Researcher: What surface does this nanobody cover?

Modeller: A strand and its neighbouring helices and loops on sulfopyruvate decarboxylase from a Deltaproteobacteria bacterium. All structures and outcomes here are computed predictions, and real binding may differ.

Researcher: The target sequence is: MKDSVVHEVVDSLKEAGVKFVSYLPDSWFKKIYFRFLDDPDFITRPVSNEGVGVGLCCGAWLGGMKAVMLMENTGVRMACDQLARLGMSVGLPCFMIIPYRGDIGDKPTYAVAHGKTMLPVLEALQIPYLIVRDEGQIRQGIRRCLTTLSATNYHVALIMGAEVCVEDL

The starting nanobody is: QVQLQESGGGLVQAGGSLRLSCKASGINLISYSTTWYRQAPGKERELVALILPGGSTITVDSVKGRFTISRDNVQNTVYLEMNNLKPEDTAVYYCNAVNPESIADYWGQGTQVTVSS

Backbone model:
């Protein structure tokens, strides 16, 4: 990921008032995690399970903090129960930023299942999403997602395409 | 040329009903997230309801149970059915369509809804 994209993501989240960051490591987002860990304006927590990360972000929202969960698109499948229970039954939202692994133009091996299932699962969970494919879209995308989340009290996903995540696509 | 045209607004007494329409040309709304916003005088524009490309809908708590968003794919039109209208529903209602694949969006010019007590 280009340093300019890393700066744009972090700065846009800070400007939107995001204070809490949960993440499960993904190779496309490696540079971002160190920026959050080093910034005292963020409370940053790595997790070993995407469902726990969703739960932490929903808890931060209850505590009056804007939060974000960073996870690979596998995490949408892994967190289905938590997303459904917290979002549909309890009414607690989680903002997610997700790399679009297995999209057209990605390396096909292990990512094929991620690319085929992410959008259908988001639709089944009734989760609005936007896909960012250009660096200039990041700030607007984050702002629109957080505005929608605040208005609906429901999960929203920002999906980052390989065009912004990968330097040599 | 992409256009969104809202219609169906007007003056109605409290407890009444209206159906707003957002007809699109130049795009196919089945591929878009379509949202109704409203703006009362002196207030910021606020989200009211949205429909996803897959047909799932979300409404905000203040209108839940009274407003229903729907889409007719043949007519390429999104509706907002507004029942049990209250004076606080008075606003200009705007249709917005966003392609989630590109974040390109389009706005209609708005339709006035006025609810008298």
């Amino acid at each position: 990921m280009k340093d300019s994209v890393v700066h744009e993501v972090v700065d846009s989240l800070k400007e939107a008032g995001v204070k809490f960051v949960s993440y499960l490591p993904d190779s496309w987002f490696k540079k971002i995690y160190f920026r959050f860990l080093d910034d005292p304006d963020f409370i940053t927590r790595p997790v070993s399970n995407e469902g726990v990360g969703v739960g932490l972000c929903c808890g931060a929202w209850l505590g009056g903090m804007k939060a974000v969960m960073l996870m690979e698109n596998t995490g949408v499948r892994m967190a289905c129960d938590q997303l459904a229970r917290l979002g549909m039954s309890v009414g607690l939202p989680c903002f997610m930023i997700i790399p679009y692994r297995g999209d057209i133009g990605d390396k096909p091996t292990y990512a094929v299942a991620h690319g085929k299932t992410m959008l259908p699962v988001l639709e089944a969970l009734q989760i609005p999403y936007l896909i960012v494919r250009d660096e200039g879209q990041i700030r607007q995308g984050i702002r629109r997602c957080l505005t929608t989340l605040s208005a609906t009290n429901y999960h929203v996903a920002l999906i980052m395409g390989a065009e912004v995540c990968v330097e040599d696509l | 040329q992409v256009q969104l045209q809202e219609s169906g607004g007007g003056l109605v007494q409290a407890g009444g009903s209206l159906r707003l329409s957002c007809k699109a040309s130049g795009i196919n709304l089945i591929s878009y997230s379509t949202t109704w916003y409203r703006q009362a005088p002196g207030k910021e524009r606020e989200l009211v309801a949205l429909i996803l490309p897959g047909g799932s809908t979300i409404t905000v708590d203040s209108v839940k149970g009274r407003f229903t968003i729907s889409r007719d794919n043949v007519q390429n039109t999104v509706y907002l059915e507004m029942n049990n209208l209250k004076p606080e529903d008075t606003a200009v209602y705007y249709c917005n369509a966003v392609n989630p694949e590109s974040i390109a969006d389009y706005w209609g010019q708005g339709t006035q809804v006025t609810v008298s007590s």

Modeller: Numbering is sequential along each chain. Residues we name from 119 upward are the target's, and the rest are the binder's. Each mutant is made from the best design so far, the parent.

Researcher: In CDR3, P100 touches Y129 and pairs backbones with I131, while D105 salt-bridges R144. True or false: P100V with D105E would outperform the start.

Modeller: True, by a large predicted margin, so this becomes the parent. Both positions keep their contacts, and CDR2 gains some with E123 and Q126. The longer glutamate may reach R144 more comfortably, but neither swap is isolated.

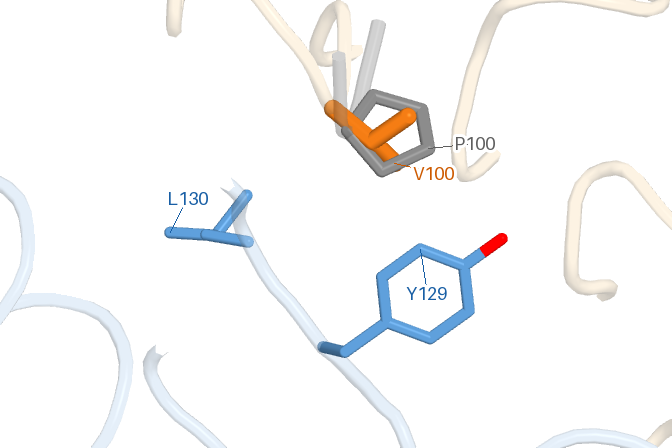
P100V beside target Y129 and L130, with the old side chain gray, the new orange and target residues blue. Throughout, dashed lines are the polar contacts of just the one model drawn; the text follows the consensus of the predictions, so the two can differ.

Researcher: In CDR2, L52 touches E123, Q126 and P128, S56 hydrogen-bonds E123, and T57 grazes Q126. Should I expect L52M, S56H and T57N to boost binding?

Modeller: No, expect a decline. M52 shifts to P128 and Y129, H56 bonds to the I127 backbone, and N57 has no steady partner. Rearranging the loop's contacts may worsen its fit.

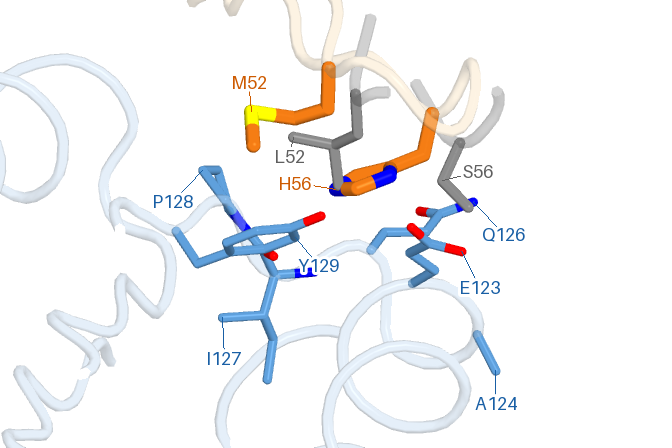
S56H and L52M near target E123, Q126, I127 and P128.

Researcher: I only have budget for improvements. The backbones of G54 and S102 bond to E123 and Q137 respectively. Does G54T with S102T qualify?

Modeller: It doesn't; predicted binding drops sharply, with no reliable placement. Threonine might resist a backbone shape that glycine allows at 54, though that is untested alone.

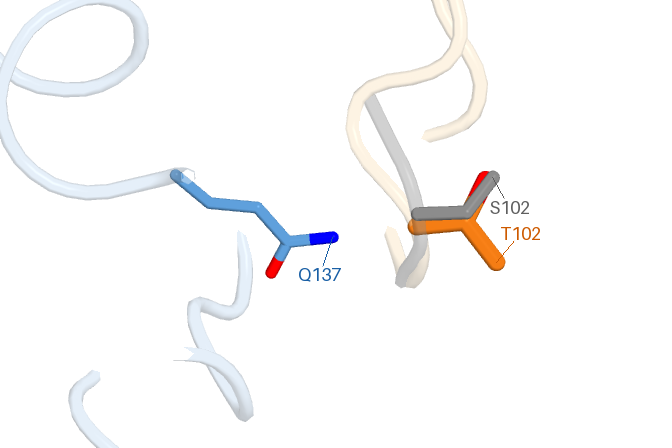
S102T beside target Q137.

Researcher: S33 in CDR1 has no steady contact. Would S33E hurt the grip?

Modeller: No, it is predicted to improve it, and the swap is kept. E33 salt-bridges R144, and N96 regains a hydrogen bond to that arginine. Glutamate probably supplies the reach and negative charge that serine lacks.

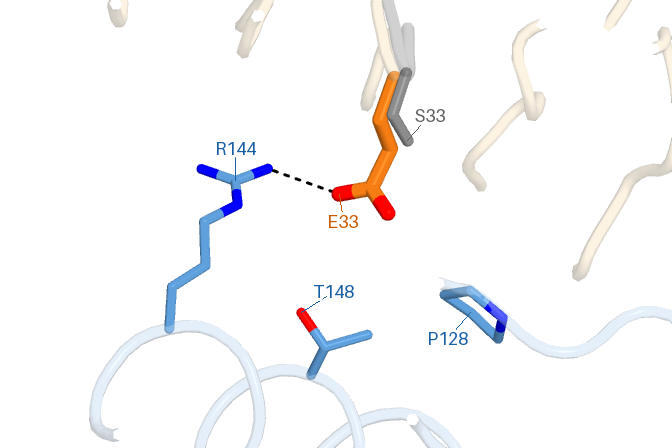
S33E with target P128, R144 and T148.

Researcher: S56 bonds to E123, V100 lies against Y129 and L130, and S102 bonds to Q137. True or false: S56G, V100P and S102T together would beat the parent.

Modeller: True in the prediction, and all three carry forward. Proline keeps the strand contacts, but G56 and T102 only brush the target, and CDR2 loses its E123 bonds. The contacts don't explain the gain, although framework L47 picks up T148.

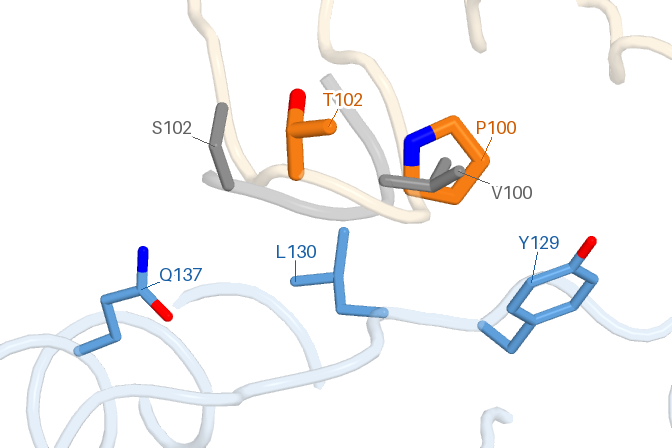
V100P and S102T with target Y129, L130 and Q137.

Researcher: L50 grazes T148, L52 rests on Q126 and P128, and E105 salt-bridges R144. Should I expect a boost from L50D, L52R and E105A?

Modeller: No, expect a steep decline, with no dependable pose. Two hydrophobic side chains become charged and an acid facing R144 disappears; any of these could contribute.

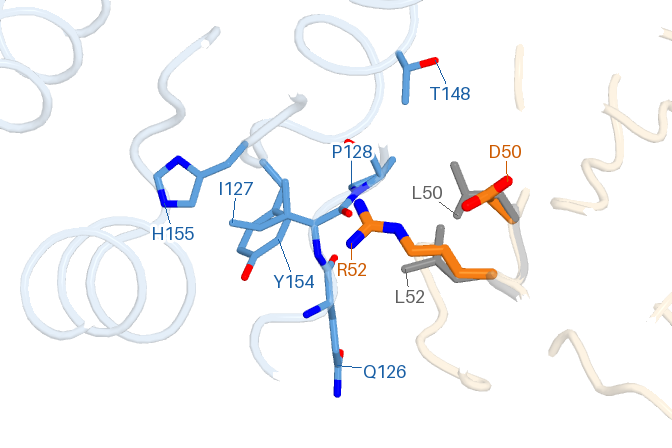
L52R and L50D laid onto the parent's pose, near target Q126, P128 and T148.

Researcher: Does L50D alone, replacing that light touch on T148, earn a place in my budget?

Modeller: It doesn't; modelled binding falls a long way. D50 merely skims P128 and T148. The likely cost is partly shielding a charge from water without giving it a partner.

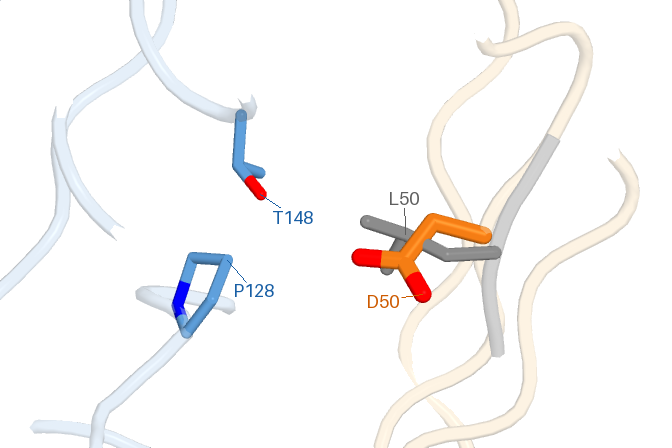
L50D beside target P128 and T148.

Researcher: L52 covers Q126 and P128, G56 brushes Q126, and I58 meets P128, T152 and Y154. Would L52Y, G56S and I58A hurt the grip?

Modeller: Yes, they are predicted to weaken it greatly, leaving the pose uncertain. Alanine may leave a gap over P128, and tyrosine may crowd that patch.

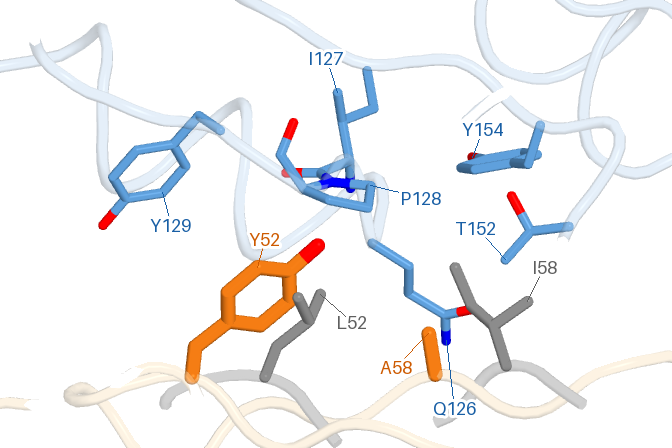
L52Y and I58A near target Q126, P128, T152 and Y154.

Researcher: Take the leucines by T148 and P128 again. True or false: L50F with L52R would outperform the parent.

Modeller: False, it is expected to underperform badly, and no convincing complex emerges. A rigid ring and a long charged chain may fit poorly where the leucines sit.

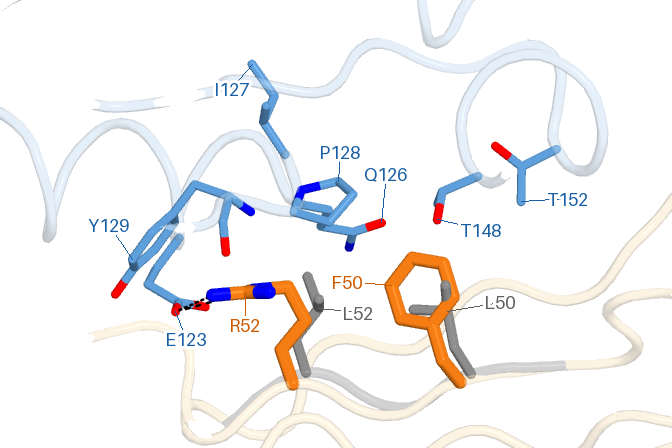
L52R and L50F near target Q126, P128 and T148.

Researcher: L50 skims T148, N96 hydrogen-bonds R144, and E101 leans on I131. Should L50N, N96D and E101D boost binding?

Modeller: No, expect a large decline. Without a trustworthy pose the cause is unclear, though a polar residue at 50 echoes L50D.

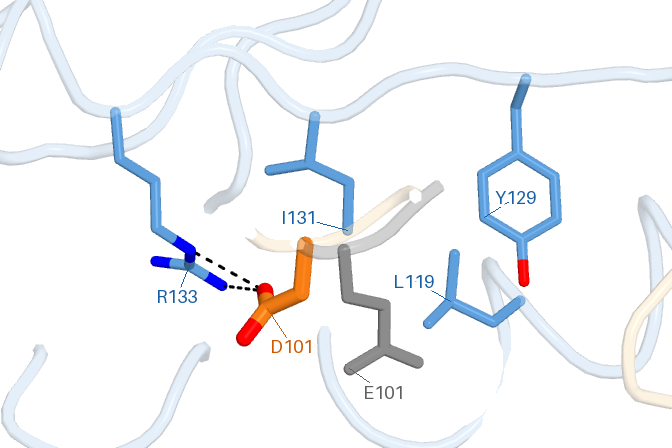
E101D near target Y129, I131 and R133.

Researcher: G56 only brushes Q126. Does G56E qualify as an improvement?

Modeller: It doesn't; computed binding goes far down, even though E56 now lies against Q126. Repulsion from nearby E123, or the loss of glycine's backbone freedom, could be responsible.

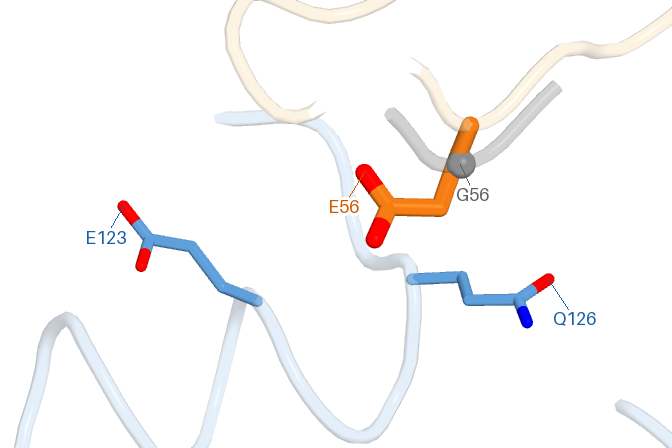
G56E beside target E123 and Q126.

Researcher: E33 salt-bridges R144, and N96 hydrogen-bonds it. Would E33G with N96V loosen the grip?

Modeller: Yes, severely in the prediction, and the binder finds no definite position. Neither new side chain can bond to arginine, which plausibly explains the loss.

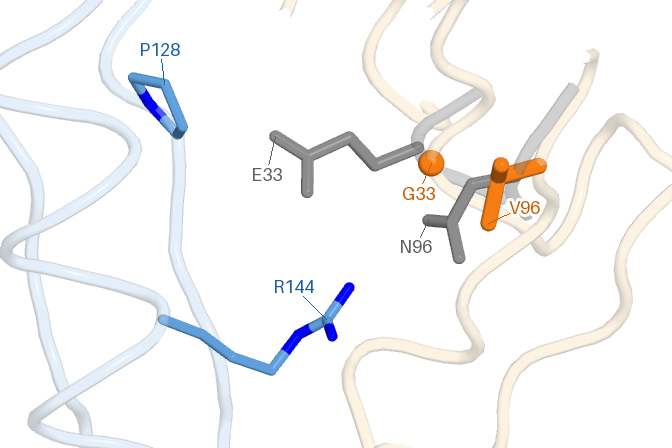
E33G and N96V near target P128 and R144.

Researcher: N28 has no steady contact, V98 touches R144, and I103 rests on L130 and Q137. True or false: N28S, V98I and I103G would beat the parent.

Modeller: False, the two are predicted to roughly tie, so the parent stays. S28 remains uninvolved, and G103 gives up most of the packing. I98 reaches L130, perhaps compensating.

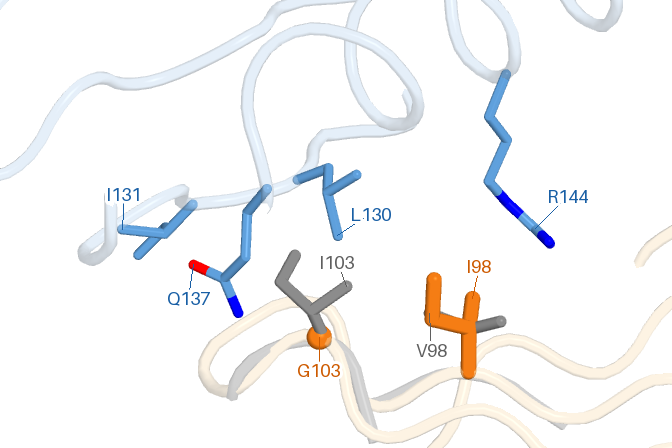
I103G and V98I with target L130, Q137 and R144.

Researcher: E101 leans on I131. Should I expect E101N to boost binding?

Modeller: No, expect about the same. N101 only grazes I131 and R133, suggesting that neither the charge nor the packing here contributes much.

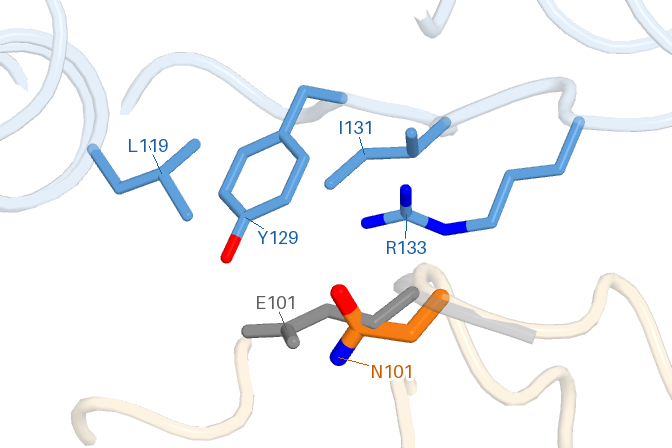
E101N near target I131 and R133.

Researcher: T102 makes slight contact with Q137. Is T102Y worth my budget?

Modeller: It isn't; predicted binding is much weaker. Y102 hardly engages I131 and Q137, so the contacts offer little explanation. Its bulk might disturb CDR3.

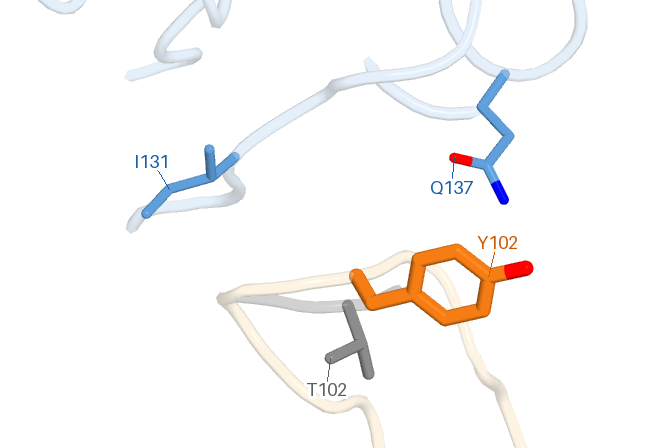
T102Y beside target I131 and Q137.

Researcher: G56 skims Q126, I58 sits on P128, T152 and Y154, and N96 bonds to R144. Would G56K, I58Y and N96W hurt?

Modeller: Yes, the modelled grip weakens greatly, with no credible docking. All three add bulk, so crowding is plausible, but their effects can't be separated.

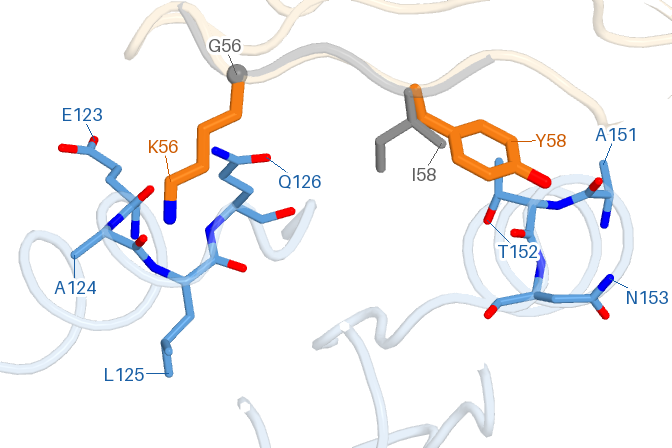
I58Y and G56K laid onto the parent's pose, near target E123, Q126 and T152.

Researcher: N96 bonds to R144, and P100 lies along Y129 and L130. True or false: N96D with P100M would outperform the parent.

Modeller: False, it is predicted to fall far short. Yet D96 salt-bridges R144, and M100 keeps the I131 backbone bond while trading L130 for P128. The contacts don't account for this. A third acid near E33 and E105 may be too many, or methionine may loosen the loop.

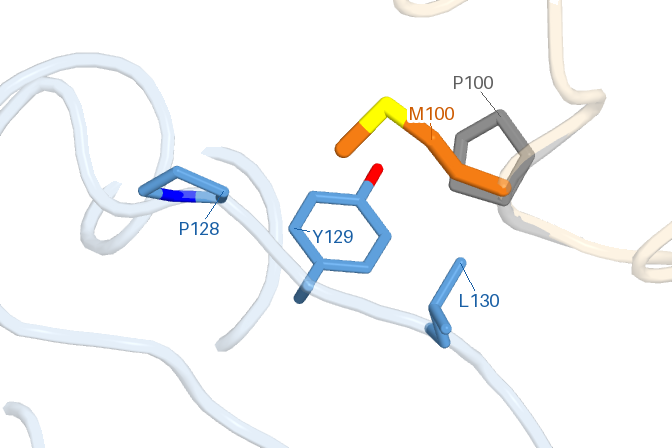
P100M with target P128, Y129 and L130.

Researcher: Which design comes out best?

Modeller: The one carrying S33E, S56G, S102T and D105E, with proline restored at 100. It is predicted to bind far better than the start, with a confidently modelled interface.

Its sequence is: QVQLQESGGGLVQAGGSLRLSCKASGINLISYETTWYRQAPGKERELVALILPGGGTITVDSVKGRFTISRDNVQNTVYLEMNNLKPEDTAVYYCNAVNPETIAEYWGQGTQVTVSS

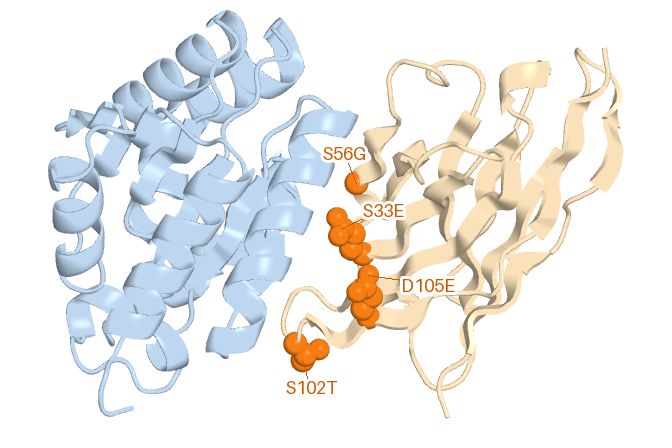
The final complex, with the target pale blue, the binder pale orange and side chains that differ from the start as orange spheres.

Researcher: What does this target want from a binder?

Modeller: The predictions favor surrounding target R144 with glutamates at 33 and 105, a neutral asparagine at 96 and a branched hydrophobic residue at 98. Of the retained swaps, only S33E shows its benefit alone. Along the target strand, proline or valine at 100 lies on Y129 and pairs backbones with I131.

They also favor aliphatic side chains over P128 and the adjacent helix: L50, L52 and I58, with framework L47 and V60 against A151. Small residues suit 56 and 102, while 101 and perhaps 103 are more forgiving.

They disfavor aspartate at 50, glutamate at 56 and tyrosine at 102. Every mutant altering 52, 58 or 96 also fares worse, though always alongside other swaps.